# Designing a minibinder for a Bacteroidota Clan AA aspartic protease

Target sequence: MGQVHAEIEIVNGEDVIQAQRGNLDIDEIKRIRITALVDTGAMHLSINENIQEYLQLPVIDSRRFQMANGKAIECLVVFPVTVHFQNRQANCSAVVLPGDAEPLLGVIPMEDMDVLIDPVRQELVVNPKHPDYAMHRI

Starting binder: QSEYERIVLQYVEREKRLYQRALERYGIRADDDDDDDDDDDDDAASLRDALFSFDYEDILSAKYNYLASILQ

In silico complex, binder last:
Amino acid sequence: MGQVHAEIEIVNGEDVIQAQRGNLDIDEIKRIRITALVDTGAMHLSINENIQEYLQLPVIDSRRFQMANGKAIECLVVFPVTVHFQNRQANCSAVVLPGDAEPLLGVIPMEDMDVLIDPVRQELVVNPKHPDYAMHRI
Amino acid sequence: QSEYERIVLQYVEREKRLYQRALERYGIRADDDDDDDDDDDDDAASLRDALFSFDYEDILSAKYNYLASILQ
Repeated sequence: MGQVHAEIEIVNGEDVIQAQRGNLDIDEIKRIRITALVDTGAMHLSINENIQEYLQLPVIDSRRFQMANGKAIECLVVFPVTVHFQNRQANCSAVVLPGDAEPLLGVIPMEDMDVLIDPVRQELVVNPKHPDYAMHRI
Repeated sequence: QSEYERIVLQYVEREKRLYQRALERYGIRADDDDDDDDDDDDDAASLRDALFSFDYEDILSAKYNYLASILQ
């Protein structure tokens, strides 16, 4: 099965809040367009250290992971992160992977945006049942 | 005071709902693996498994503390 990538925009969510409060001009909100691997086996959004440094996303936690090869790795957790895909938006946290690791778009932000993988086209699409806005049902 | 606490709690509840809906849609399991298959795996696959096992309560607490600090 082929890989699915998506063009998304990552926005510093703290800058968004500060702009809404009148403490920051809208054109000062830090943002970047990236290509992320859509990974339905991952729960969270993941970015890398270079993206985090560029956006200056607030660090709220850090986690150590014991990988299968015995190596320990520490990843920062950043929040709030705003993600844009087409006419959709998510607000989430992200894990910061080392170096220039490929960003991952996991299932929590996909669910927030109400987006799906189209298996025929092998691309991320907005849910065709709700083309104009995200709709979240139980 | 209670207004900002209510807003933060609403955000936390929304994220819990998103997590549960993601589990329903994609069938992601927390951890059901034996330790037979995790030797000499590539780092990308191992890191994804580690990211899946985040302690959800700890992340929610950190988000609560951050939101509380900026709303007041």

All structures and binding outcomes here are computed predictions, not measurements.

## S69R

The binder's S69, in helix 3, has no lasting target contact. Is S69R predicted to help or harm binding?

Neither, really. Arginine finds no partner either, and the starting design remains the baseline.

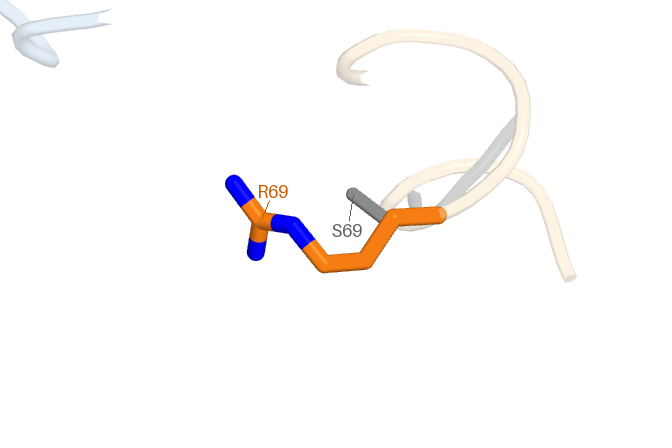
S69R, with the old side chain gray and the new orange; target residues, blue in close-ups, are too distant to draw. Here and below, any dashes link polar atoms that lie close in one sampled model; the text counts only contacts that most of the models share.

## I7E

The binder's I7, in helix 1, also lacks a steady partner. Could I7E cost some grip?

No, the predicted grip stays as before. Glutamate makes no lasting contact, and the baseline stands.

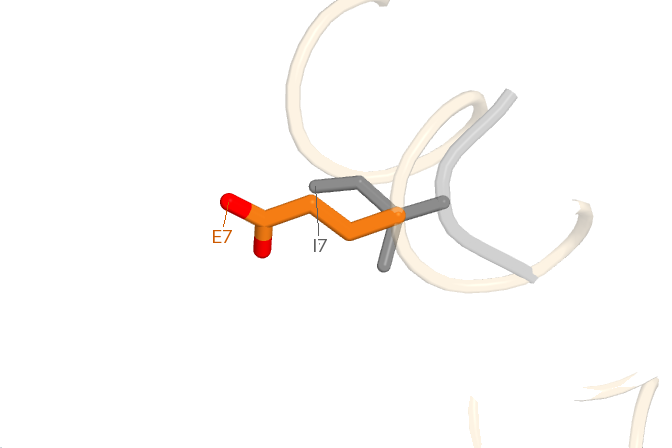
I7E, with no target residue near enough to draw.

## A50W/I70W

In helix 2, A50 rests on target F65; in helix 3, I70 touches target I17 and forms a backbone hydrogen bond with target R21. Is A50W/I70W predicted to be better, worse or a tie?

A tie, so neither is kept. W50 covers target F65, C75 and V95, and W70 meets target E14, I17, Q18 and R21 without the hydrogen bond. Broader contact alone brings no evident gain.

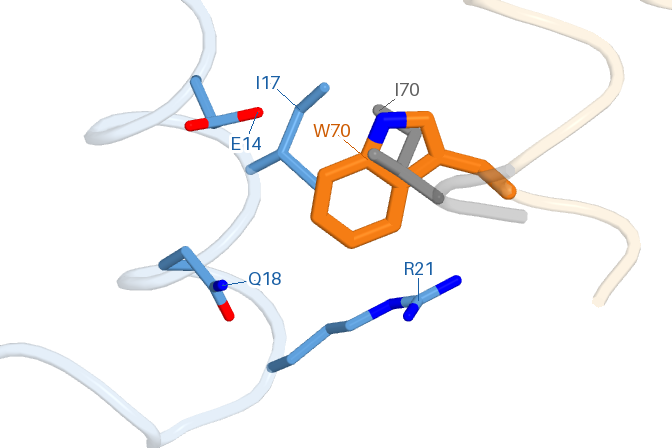
I70W beside target E14, I17, Q18 and R21.

## E15R/L47K

In helix 1, E15 grazes target N91 and C92; in helix 2, L47 brushes target I73 and L97. Does E15R/L47K improve recognition?

No, predicted recognition worsens, and the pair is dropped. The model cannot place this binder reliably. Added positive charge may be unwelcome, but neither replacement can be singled out.

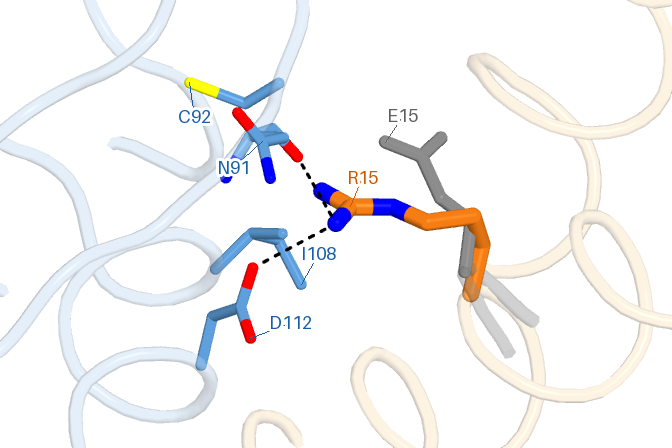
E15R with target N91, C92, I108 and D112.

## F54K

The binder's loop residue F54 nestles among target H44, R63, F65, V77 and V95. Should I expect F54K to boost binding?

No, expect no change. Lysine holds none of those contacts, which leaves the tie unexplained. The baseline keeps phenylalanine.

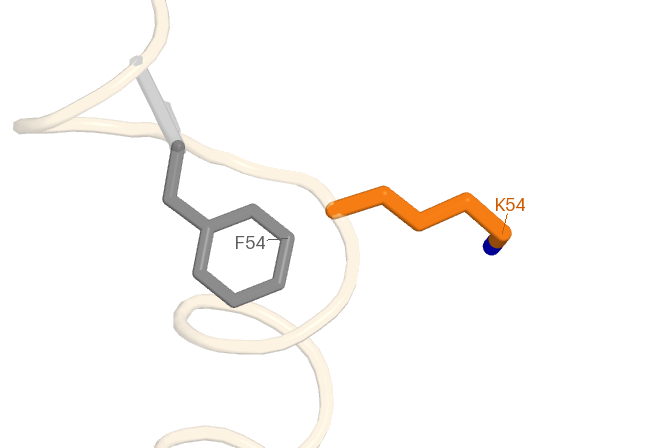
F54K, with the old binder overlaid on the new pose and no target residue close enough to draw.

## A62M/Y66F

In helix 3, A62 touches target I60, while Y66 lies against target E14, P58, I60, F79 and P80, hydrogen-bonding to that glutamate. After A62M/Y66F, does predicted binding go down?

No, it stays level, and the baseline holds. M62 also reaches target D61. F66 loses the hydrogen bond but keeps the same neighbors, suggesting that the ring matters more than the hydroxyl.

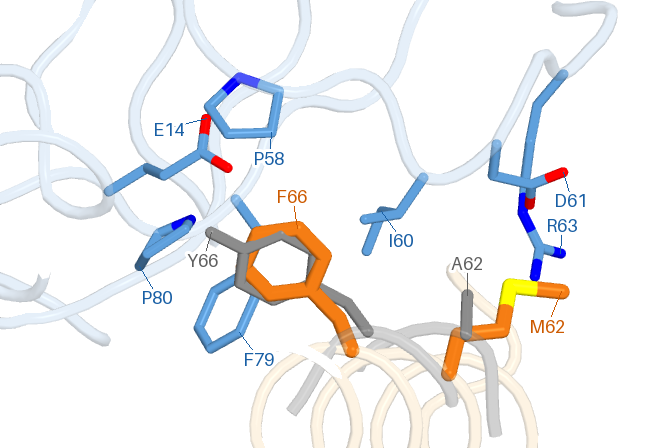
A62M/Y66F with target E14, P58, I60, D61, R63, F79 and P80.

## R14S

The binder's R14, in helix 1, forms a salt bridge with target D112. Does R14S help or harm predicted binding?

It helps, and this design becomes the baseline. Serine has no steady partner, but binder E3 gains a salt bridge to target R21, and binder I7 meets target I17. Removing the long side chain may let the helix settle differently.

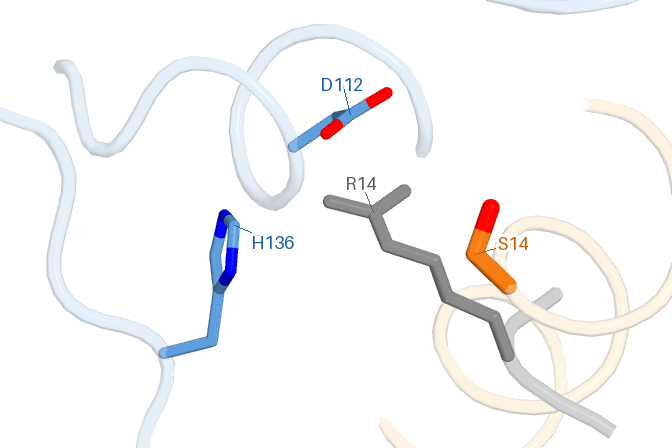
R14S near target D112 and H136.

## L71R

Near the end of helix 3, L71 leans on target R21 and hydrogen-bonds to it through the backbone. Could L71R loosen the grip?

No, the predicted grip tightens greatly, and L71R joins the baseline. Arginine makes no lasting contact, but the pose shifts: binder Y4 reaches target E14 and I17, and binder V8 reaches target F79. The gain may come from this reseating of helix 1, although binder E15 loses its hydrogen bonds to target S93.

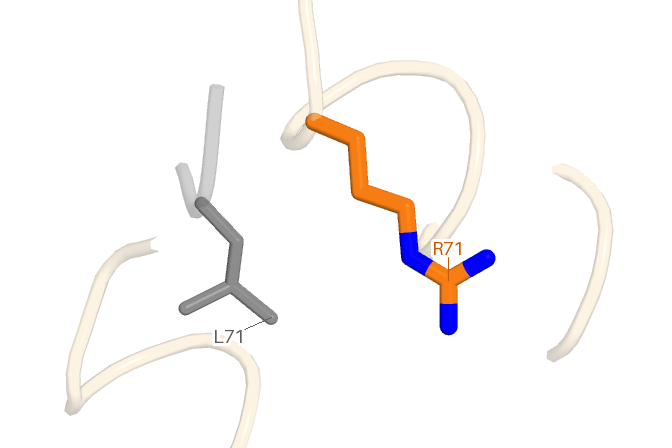
L71R, with the old binder overlaid on the new pose and no target residue within drawing range.

## Q1S/A22L

The binder's terminal Q1 has no steady partner, and A22, in helix 1, touches target V107. How does Q1S/A22L compare in the prediction: better, worse or tied?

Tied, so the baseline stays. S1 remains free, while L22 spans target V107, I108 and E111. Nearby binder Y19, R25 and Y26 lose contacts, perhaps offsetting that gain.

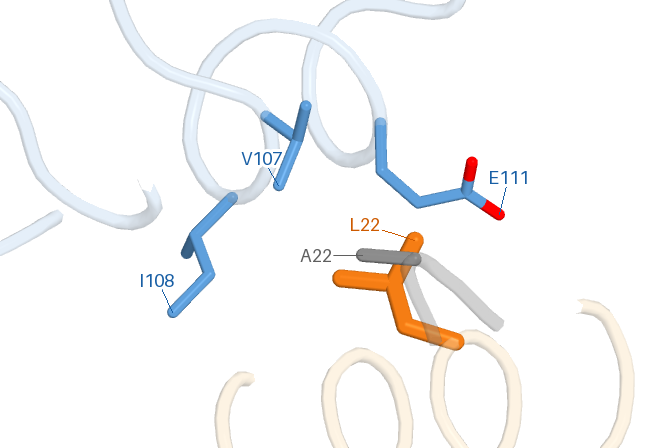
A22L against target V107, I108 and E111.

## Q1S/V8L

The binder's Q1 is unengaged, and V8, in helix 1, rests on target F79. Does Q1S/V8L confer better recognition?

Yes, predicted recognition improves, and both enter the baseline. S1 only skims target R21, while L8 covers target F79 and P80. A longer nonpolar side chain plausibly suits these rings, though V8L is not tested alone.

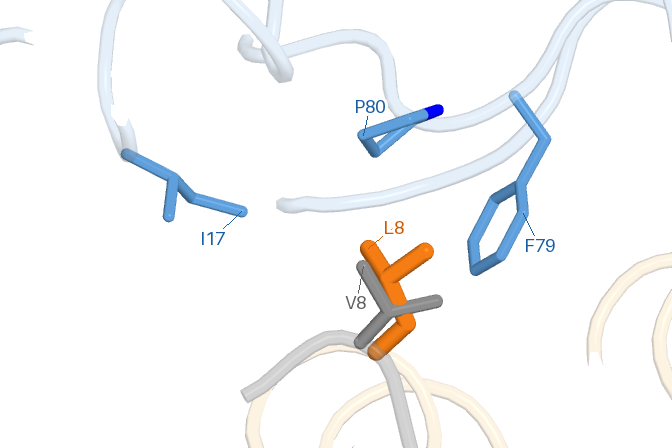
V8L with target I17, F79 and P80.

## Y19V

In helix 1, Y19 lies against target M43 and I108. Should I expect a boost from Y19V?

No, predicted binding is about the same, and tyrosine stays. Valine retains only target I108, but binder I28 gains target G41 and V107, which may compensate.

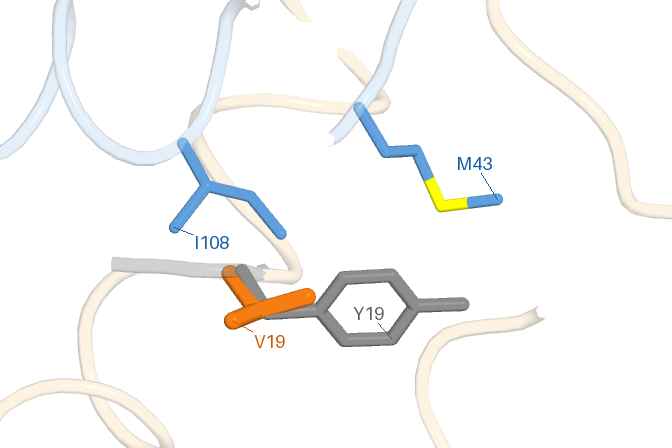
Y19V beside target M43 and I108.

## L18Y

In helix 1, L18 contacts target E111, D112 and H136. Does predicted binding fall after L18Y?

No, it holds level, leaving the baseline unchanged. Tyrosine meets the same residues, so this polar patch seems to accept either bulky side chain.

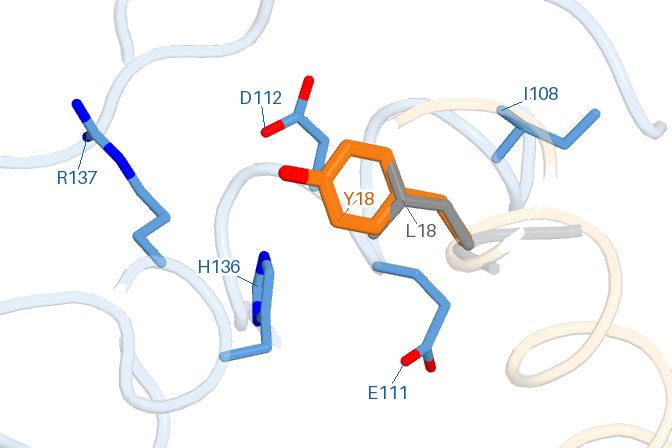
L18Y among target I108, E111, D112, H136 and R137.

## Y11Q/A22V

In helix 1, Y11 touches target I17, F79, P80 and N91, and A22 touches target V107. Is Y11Q/A22V predicted to help or harm?

It harms badly and is discarded. The pose shifts, with Q11 retaining only target N91 and V22 meeting target M43, V107, I108 and E111. Losing the aromatic ring from a mostly nonpolar patch is a plausible cause, but valine's share is unknown.

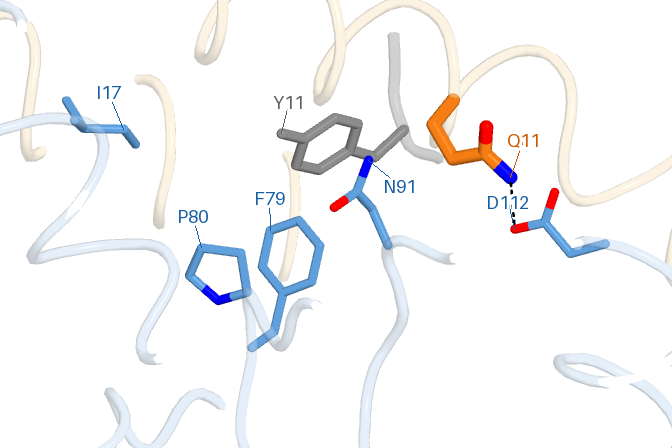
Y11Q with target I17, F79, P80, N91 and D112.

## D32Y

The binder's D32 sits in an acidic loop without steady target contact. Could D32Y weaken the hold?

No, the modelled hold is about the same. Tyrosine is equally unengaged and is not kept.

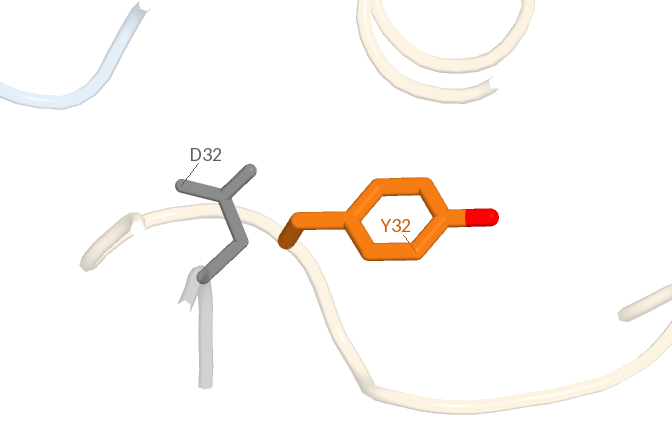
D32Y, with the old binder overlaid on the new pose and no target residue near enough to show.

## L8E

The baseline's L8, in helix 1, covers target F79 and P80. Is L8E predicted to be better, worse or level?

Far worse, so leucine stays. Glutamate loses both contacts, and binder Y4 leaves target E14 and I17. A charged group probably suits this patch poorly, since nonpolar valine and leucine both engage it.

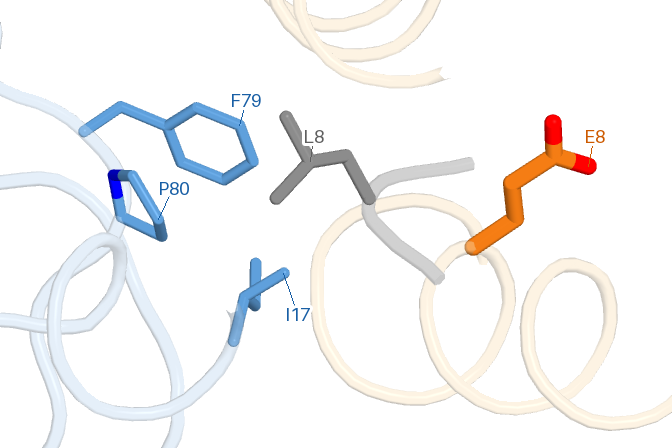
L8E near target I17, F79 and P80.

## I59Y

In helix 3, I59 fits against target H44 and V77. Does I59Y improve recognition?

No, predicted recognition declines, and the baseline holds. Tyrosine keeps those neighbors and adds hydrogen bonds to the backbone of target S93 and A94. Its bulk may disturb the fit elsewhere, as binder L23 loses target M43 and binder D43 loses its hydrogen bond to target N69.

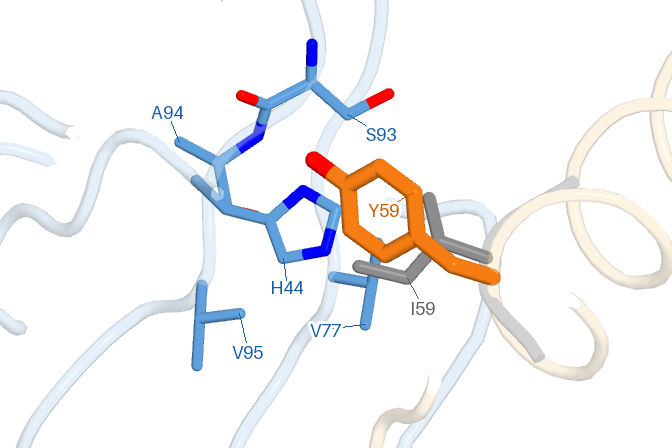
I59Y with target H44, V77, S93, A94 and V95.

## Y66E

In this baseline, Y66 of helix 3 touches only target I60. Should I expect stronger binding from Y66E?

No, expect a decline; tyrosine is retained. Glutamate has no lasting contact. Together with the earlier tolerance of phenylalanine, this suggests that target I60 prefers a ring to a charge.

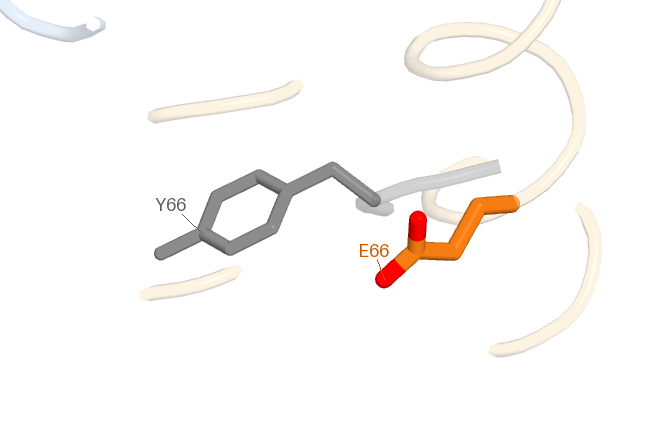
Y66E, with the old binder overlaid on the new pose and no target residue close enough to show.

## A62G

In helix 3, A62 sits against target I60 and D61. Does predicted binding drop after A62G?

Yes, steeply, so alanine stays. Glycine only grazes target I60, D61 and R63. It lacks a side chain and tends to destabilize helices, and either could explain why it fares poorly where methionine was tolerated.

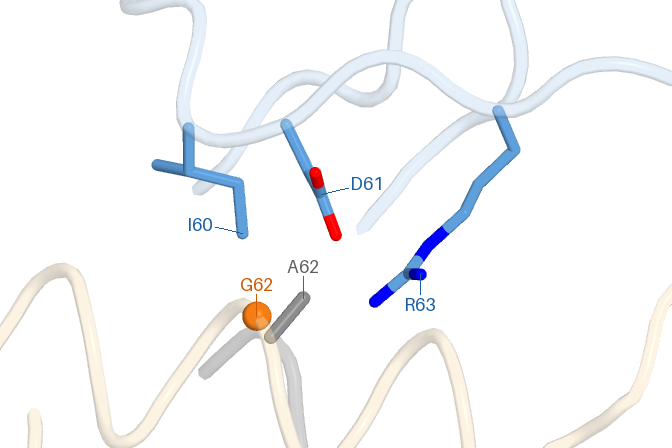
A62G beside target I60, D61 and R63.

## The resulting design

Which design is best overall?

It is Q1S/V8L/R14S/L71R, predicted to bind far better than the start, with a confidently modelled interface.

Final sequence: SSEYERILLQYVESEKRLYQRALERYGIRADDDDDDDDDDDDDAASLRDALFSFDYEDILSAKYNYLASIRQ

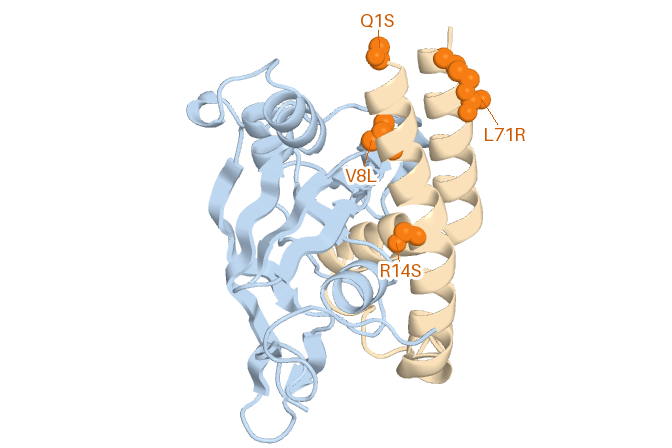
The final complex, with the target pale blue, the binder pale orange and side chains changed from the start as orange spheres.

## What does this target want from a binder?

The predictions favor nonpolar cover for target I17, F79 and P80, supplied by helix 1, with leucine at binder position 8 and probably an aromatic ring at 11. Binder Y4 and I7 extend that cover, and binder E3 pairs with target R21. In helix 3, they favor isoleucine over tyrosine at 59 and, facing target I60, at least a methyl group at 62 and a ring at 66.

Binder positions 18, 19 and 54 also line the interface but tolerate the replacements tried. Serine at 14 and arginine at 71 are favored despite having no steady contacts, possibly through how the binder seats itself.

The predictions argue against glutamate at binder position 8 or 66, glycine at 62, and the combinations E15R/L47K and Y11Q/A22V. Extra bulk or hydrogen bonds alone are no guarantee of better predicted binding.